Redesigning a minibinder for an MPN domain protein

The target was an MPN domain-containing protein from unclassified Acidobacteriota, and the sequence used may be a single domain of it. Its binding site consisted of a helix with hydrophobic and basic side chains, flanked by loops bearing tyrosines and glutamates.

Target sequence: MQNTTPECLVNLTLEARILQEVIEHAKAAYPNEGCGLVSGTRFIPMPNIAQRASEFEMDPAELIKALRELRTEGEELVAIYHSHPHGPLRPSKTDIERAYYPEAAHLIVSLAELEHPRVAAFRIANGETLEIELRAIV

Starting minibinder, 68 residues: MADFKFESKKGPLYLSEDMSEDEIEKELVELLSKNGSMSAYTLYRIEDGKEYEKEVSFSKQIDLIFER

Predicted structure:
């Protein structure tokens, strides 16, 4: 039996500046959840319009605009980010149930310790999660 | 005379290649506002009255609609 593990399925590699932008956005949104899109070249913050503090919902107009912009620039969506202001560094049940962007990694920022943000990346598909290696490059 | 159908929980959205990009964007924003940006959507291409499912992610579905 052949053992095949594509590298894009087991890691997410981001420029350190993009990751820092994501972390700063999460801190600025606190105590609400931050959210946004990540491409290979940039972070696109999204307004969170959710009515509940424990949920996120990206603004529809900004989301459609961002997806069209990525297409026009020839960029690929590589991750969807959101933060857990008080929650753990893992997807919630709701996050898993609403994972309708399987081509993208899920980047989660936990602010349970506000002065020490923690970040992890996951693949979510078919009701299952897999934590993947997050690599920051300069 | 629609060229695409988005199937969603709140019913279908039909789009035509004759619509302007602004009109299409407005319809998509309304669709997401009704169903949510983190919801299931299925895109079909319509040819000769028949629907053909495009088994791709939402971001790729958007690409296909505006690619034409």
């Amino acid at each position: 039996m052949q053992n095949t593990t594509p590298e894009c399925l087991v890691n997410l590699t981001l420029e350190a500046r993009i990751l820092q932008e994501v972390i700063e956005h999460a801190k600025a949104a606190y105590p609400n959840e931050g959210c946004g899109l990540v491409s290979g070249t940039r972070f696109i913050p999204m307004p969170n319009i959710a009515q509940r503090a424990s949920e996120f919902e990206m603004d529809p107009a900004e989301l459609i605009k961002a997806l069209r912009e990525l297409r026009t620039e020839g960029e690929e969506l590589v991750a969807i980010y959101h933060s857990h202001p008080h929650g753990p560094l893992r997807p919630s049940k709701t996050d898993i149930e609403r994972a309708y962007y399987p081509e993208a990694a899920h980047l989660i920022v936990s602010l349970a310790e506000l002065e020490h943000p923690r970040v992890a990346a996951f693949r979510i598909a078919n009701g299952e999660t897999l934590e993947i290696e997050l690599r920051a490059i300069v | 005379m629609a060229d695409f159908k988005f199937e969603s929980k709140k019913g279908p959205l039909y789009l035509s290649e004759d619509m302007s990009e602004d009109e299409i964007e407005k319809e998509l924003v309304e669709l997401l506002s009704k169903n949510g940006s983190m919801s299931a959507y299925t895109l079909y291409r319509i040819e000769d009255g028949k629907e053909y499912e495009k088994e791709v992610s939402f971001s790729k579905q958007i690409d296909l609609i505006f690619e034409r």

The binder's first helix lay against target P60, A61, I64 and R68, and its second reached target L67 and R71. A binder loop containing S37, M38 and A40 met target E57, Y100 and Y101. Below, residues belong to the binder unless marked as the target's.

Each step made one or two replacements in the reference, the best design up to that point. All structures and binding effects are computed and would need testing in the laboratory.

Step 1. S39->W/F66->Y changed a loop serine that grazed target Y100 and a second-helix phenylalanine resting on target R68 and R71. The variant ranked far worse. W39 packed against target Y100 and Y66 kept both arginine contacts, but hydrogen bonds from S37 to target Y101 and from S57 to target E103 disappeared. The added bulk may have disturbed these bonds.

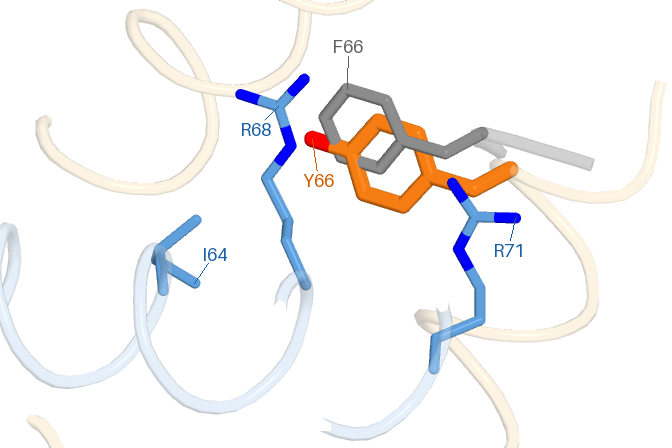
F66->Y beside target I64, R68 and R71, with the old side chain gray, the new one orange and target residues blue. Only one of the repeated predictions is pictured each time, with dashes for its possible hydrogen bonds; some don't hold up in repeat predictions, and the text doesn't count them.

Step 2. S39->G/A40->P altered two loop residues at target Y100, which S39 brushed and A40 packed against. Predicted binding was reduced. Both contacts persisted, while S57 lost its hydrogen bond to target E103. Altered loop flexibility is a possible cause, though neither replacement was tested alone.

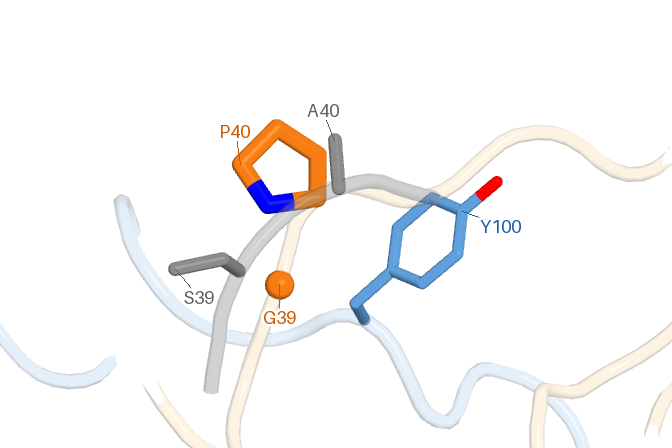
S39->G/A40->P next to target Y100.

Step 3. S59->V replaced a serine near the start of the second helix that hydrogen-bonded to target E103. Predicted binding was essentially unchanged, and serine stayed. Valine lay against target Y101 instead, suggesting an even trade of a polar bond for nonpolar contact.

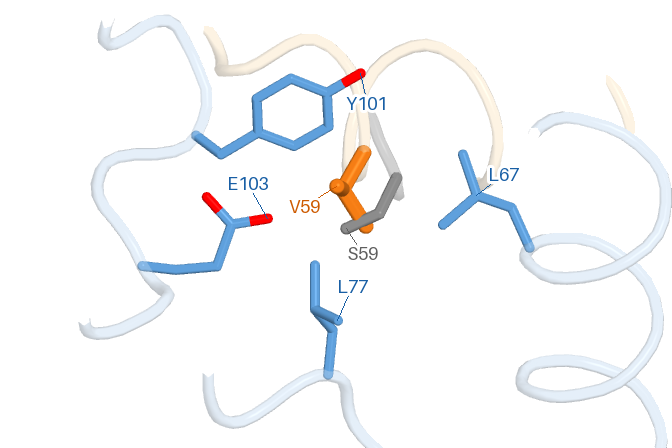
S59->V among target L67, L77, Y101 and E103.

Step 4. S37->L replaced a loop serine that hydrogen-bonded to target E57 and the backbone of target M58, with further backbone bonds to target E57 and Y101. Predicted affinity was much lower. Leucine contacted target M58 and L63 but made none of those bonds, and its packing apparently could not compensate.

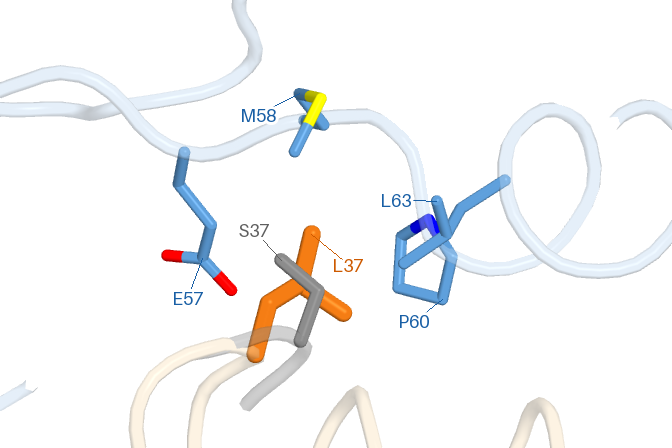
S37->L with target E57, M58, P60 and L63.

Step 5. S59->P again removed the serine bonded to target E103. This design ranked better and became the reference. Proline nestled against target L67, L77 and Y101, and S57 gained contact with target P102. The ring reached more of this hydrophobic patch than valine had, and its rigidity probably suited the helix's first turn.

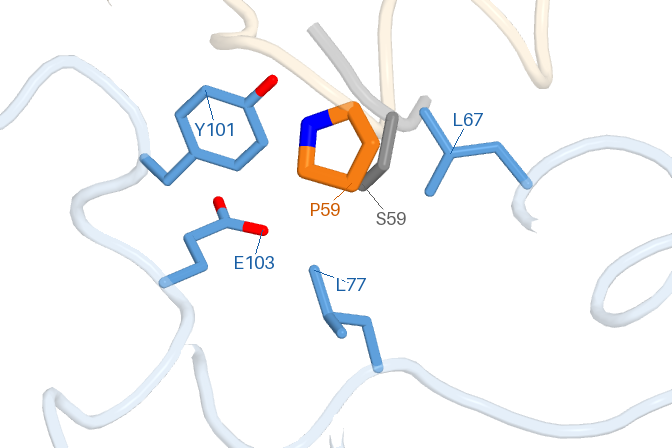
S59->P among target L67, L77, Y101 and E103.

Step 6. D63->N neutralized a second-helix aspartate lying against target R71. The ranking hardly moved, and the reference stood. Asparagine made the same contact, so the negative charge seemed to contribute little.

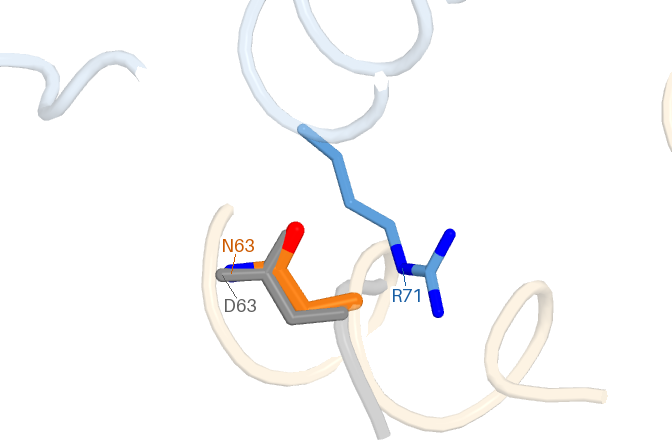
D63->N beside target R71.

Step 7. V29->I/S33->A changed the first helix, where V29 covered target P60, A61 and I64, and S33 just reached target P60. Predicted affinity was about the same, and neither replacement was kept. The contacts were also unchanged, suggesting that position 29 tolerated a slightly larger hydrophobic side chain.

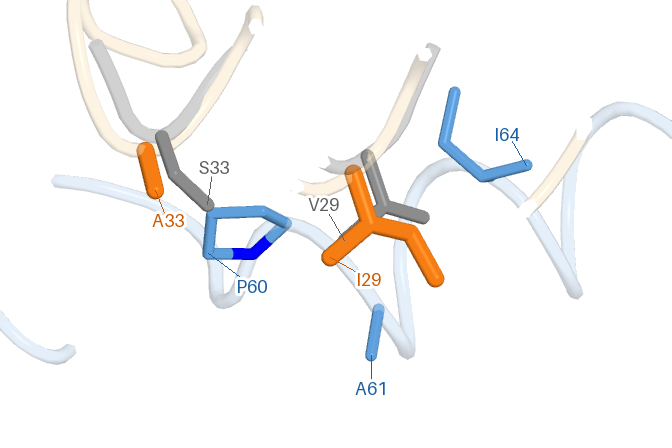
V29->I/S33->A facing target P60, A61 and I64.

Step 8. V29->K/D63->K put lysines in place of that valine and the aspartate at target R71. The pair was expected to hurt binding severely, and no reliable binding pose emerged. A charge on the nonpolar patch around target I64, repulsion from target R71, or both could account for this.

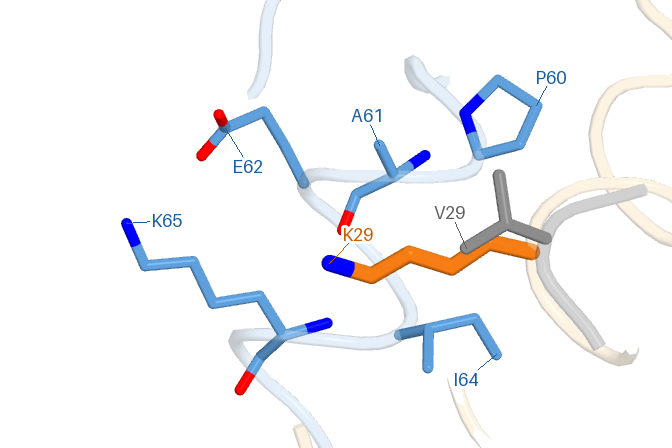
V29->K laid onto the reference pose, near target P60, A61, I64 and K65.

Step 9. E21->S/A40->P replaced a first-helix glutamate salt-bridged to target R68 and the alanine on target Y100. Predicted binding was improved, and both replacements entered the reference. S21 scarcely reached target R68, while P40 stayed on target Y100. These contacts do not explain the gain. Proline may have steadied the loop, in which case glycine was the likelier liability in step 2.

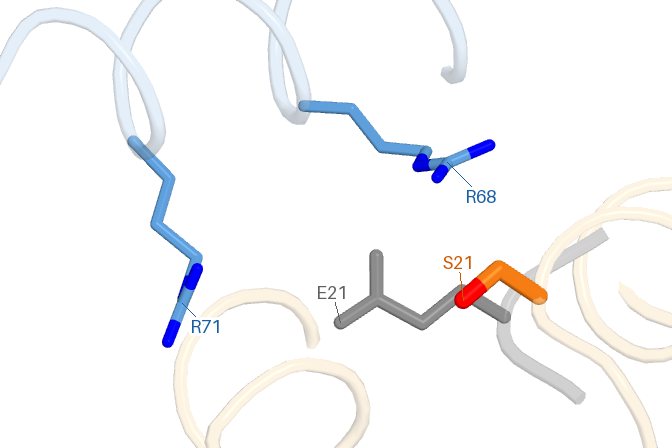
E21->S near target R68 and R71.

Step 10. S21->D/S37->T changed the serine skimming target R68 and the serine bonded to target E57, M58 and Y101. Predicted affinity was higher, and both were carried forward. D21 restored a salt bridge to target R68. T37 kept serine's hydrogen bonds and added packing against target E57, M58, P60 and L63. Threonine supplies a methyl group without giving up the hydroxyl, which plausibly helped, although the salt bridge could also be responsible.

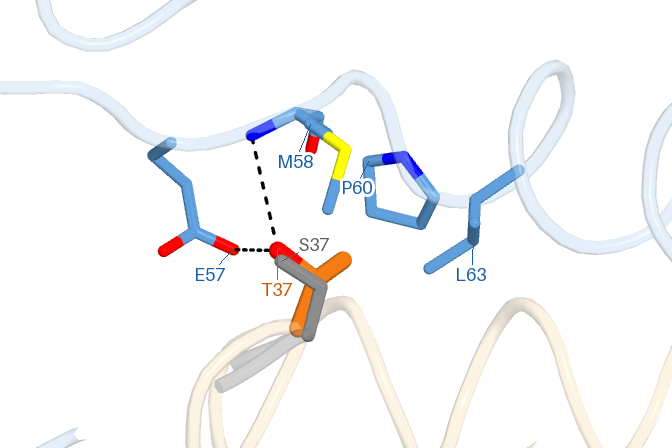
S37->T with target E57, M58, P60 and L63.

Step 11. F6->V/F58->L replaced a strand residue with no lasting target contact and a second-helix ring lying on target I64, L67 and Y101. The pair was expected to help and joined the reference. L58 retained target L67 and Y101, I62 moved its contact from target I64 to target R68, and D63 and F66 gained backbone hydrogen bonds with target R71. The smaller leucine may have let the helix settle, though an indirect effect of V6, still off the interface, cannot be excluded.

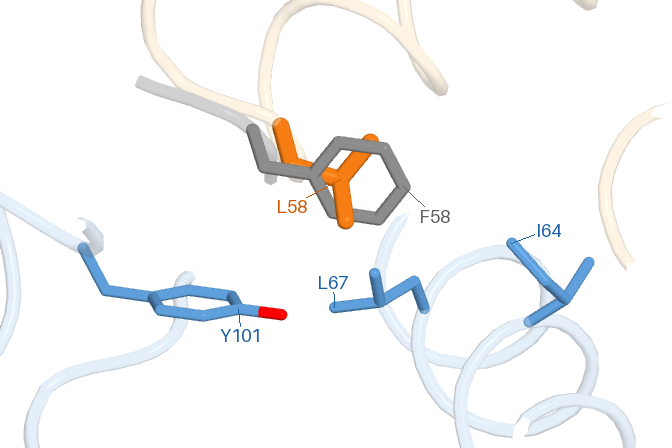
F58->L against target I64, L67 and Y101.

Step 12. D63->E/F66->H changed both residues holding target R71, of which F66 also touched target R68. Predicted binding was greatly reduced. The binder shifted, neither new residue kept a stable contact, and L58 left target L67. The smaller, more polar histidine may have covered the arginines poorly, or the longer glutamate may have fitted badly.

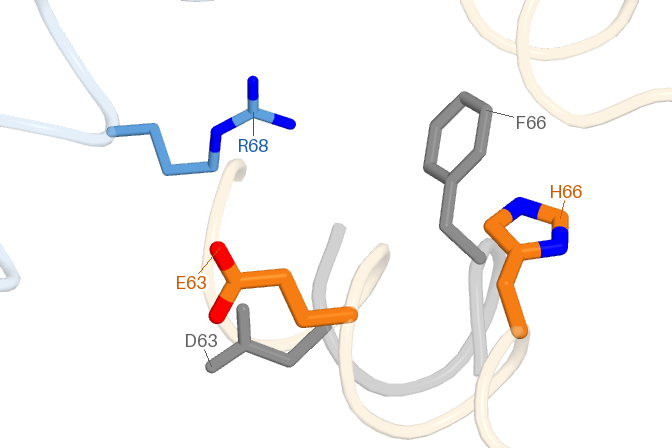
D63->E/F66->H near target R68, with the reference binder laid onto the variant's pose.

Step 13. S57->Y/P59->Y replaced the loop serine bonded to target E103 and the proline on target L67 and Y101. The result ranked much worse. Y57 met target P102, and Y59 covered the hydrophobic patch and bonded to the backbone of target E103. However, L58 lost target Y101, and both backbone bonds to target R71 vanished, as though the large rings had unsettled the helix.

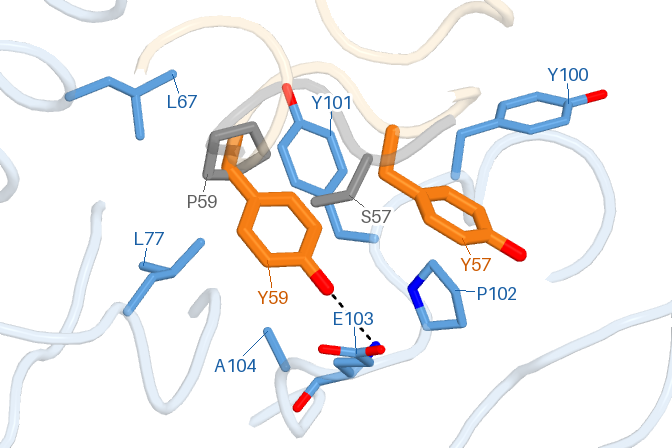
S57->Y/P59->Y with target L67, L77, Y101, P102 and E103.

Step 14. E17->A/S33->R changed a loop glutamate without a regular target partner and the serine at the edge of target P60. Predicted binding was about the same, so the reference remained. A17 stayed off the interface and R33 leaned on target P60, a peripheral contact that apparently mattered little.

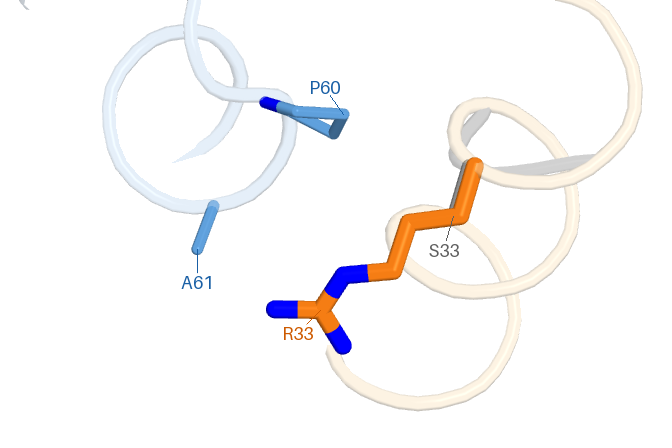
S33->R beside target P60 and A61.

Step 15. G36->N/T37->Q replaced a glycine lightly touching target E57 and the threonine bonded to target E57, M58 and Y101. Predicted affinity was far lower. N36 made only glancing contacts. Q37 kept the bond to target M58 but lost the others, and M38 parted from target F56. Glutamine was perhaps too long, or the loop may have needed glycine's flexibility.

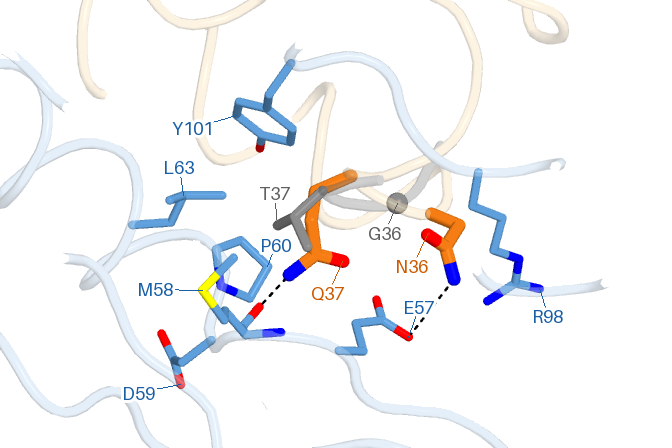
G36->N/T37->Q near target E57, M58, L63, R98 and Y101.

Step 16. S39->N changed only the serine grazing target Y100. It was expected to hurt binding. Asparagine faintly touched target R98 and Y100, which does not explain the loss. Since the tryptophan and glycine variants also ranked worse, serine may have supported the loop's shape.

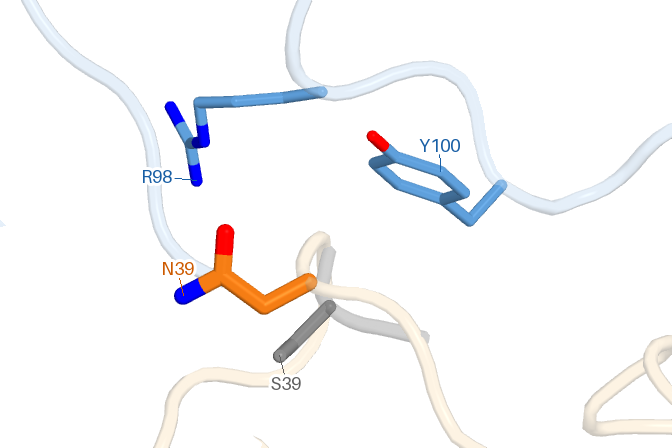
S39->N near target R98 and Y100.

Step 17. T37->D/P59->N replaced the threonine bonded to target E57, M58 and Y101 and the proline against target L67 and Y101. This variant ranked far worse and could not be placed on the target with confidence. Aspartate might have repelled target E57, while polar asparagine probably suited the hydrophobic patch poorly.

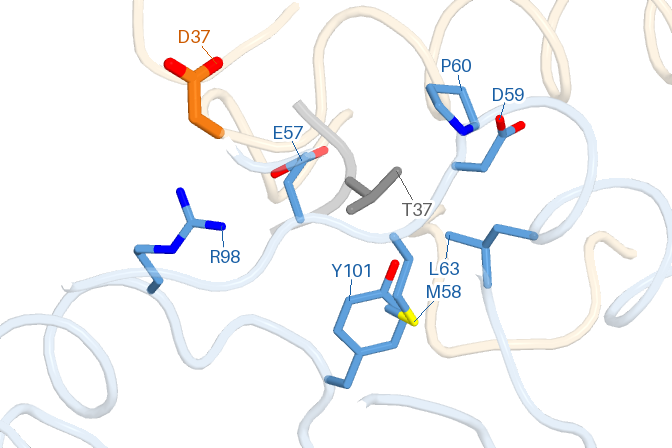
T37->D laid onto the reference pose, near target E57, M58, D59 and Y101.

Step 18. T37->H/P59->H put histidines at the same two sites, facing target E57 and L67 respectively. Predicted binding was sharply reduced. H37 kept part of the hydrogen-bond network, and H59 contacted target L67, L77 and Y101. Yet M38 lost target Y101 and L58 lost target L67, suggesting that the rings displaced their neighbors.

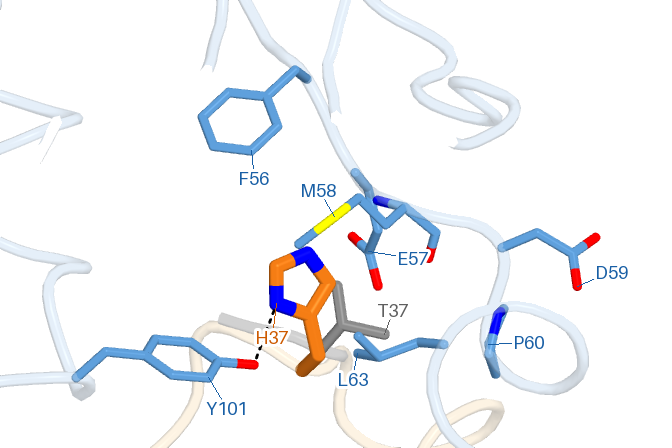
T37->H with target E57, M58, L63 and Y101.

Step 19. E25->I/F66->S replaced a first-helix glutamate that lay on target I64 and salt-bridged target R68, together with the ring on target R68 and R71. Predicted affinity was much lower. The pose moved, and neither new residue held a contact. Both helices had lost a partner for target R68, which probably loosened this end of the interface.

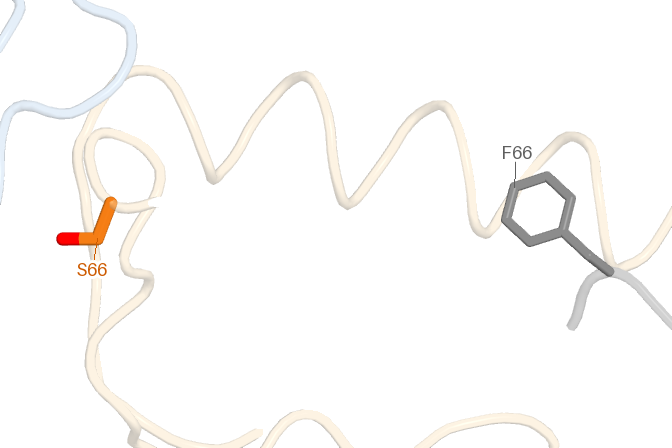
F66->S, with the reference binder laid onto the variant's pose.

The best design was the reference from step 11. It carried F6->V/E21->D/S37->T/A40->P/F58->L/S59->P, ranked far better than the start, and had a confidently predicted interface.

Final sequence: MADFKVESKKGPLYLSEDMSDDEIEKELVELLSKNGTMSPYTLYRIEDGKEYEKEVSLPKQIDLIFER

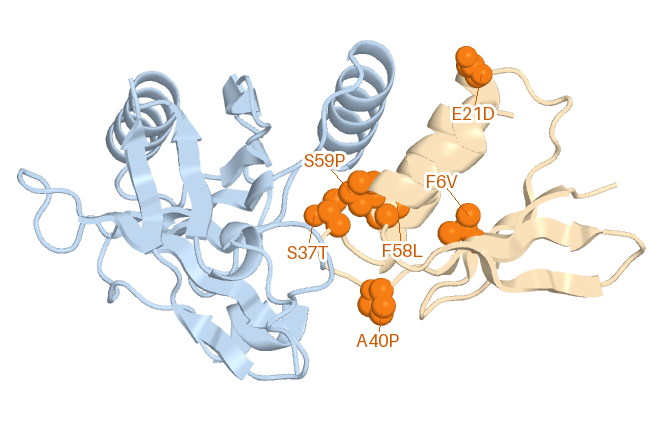
The final complex, with the target pale blue, the binder pale orange and side chains that differ from the start as orange spheres.

The predictions favored a binder with a small hydroxyl side chain at position 37, threonine in the best design, bonded to target E57, M58 and Y101. In the same loop they favored keeping S39, with M38 against target F56, R98 and Y101, and P40 on target Y100. On the first helix, nonpolar L28, V29 and L32 covered the patch around target P60 and I64, while acidic D21 and E25 paired with target R68. On the second, compact hydrophobic L58, P59 and I62 surrounded target L67, and F66 lay on target R68 and R71. Only P59 showed its predicted benefit as a single replacement.

The predictions disfavored large or charged residues at position 37, other side chains tried at 39 and 66, bulky rings at 57 and 59, and lysines at 29 and 63. Most of these warnings came from paired replacements, so the share of each residue remained uncertain.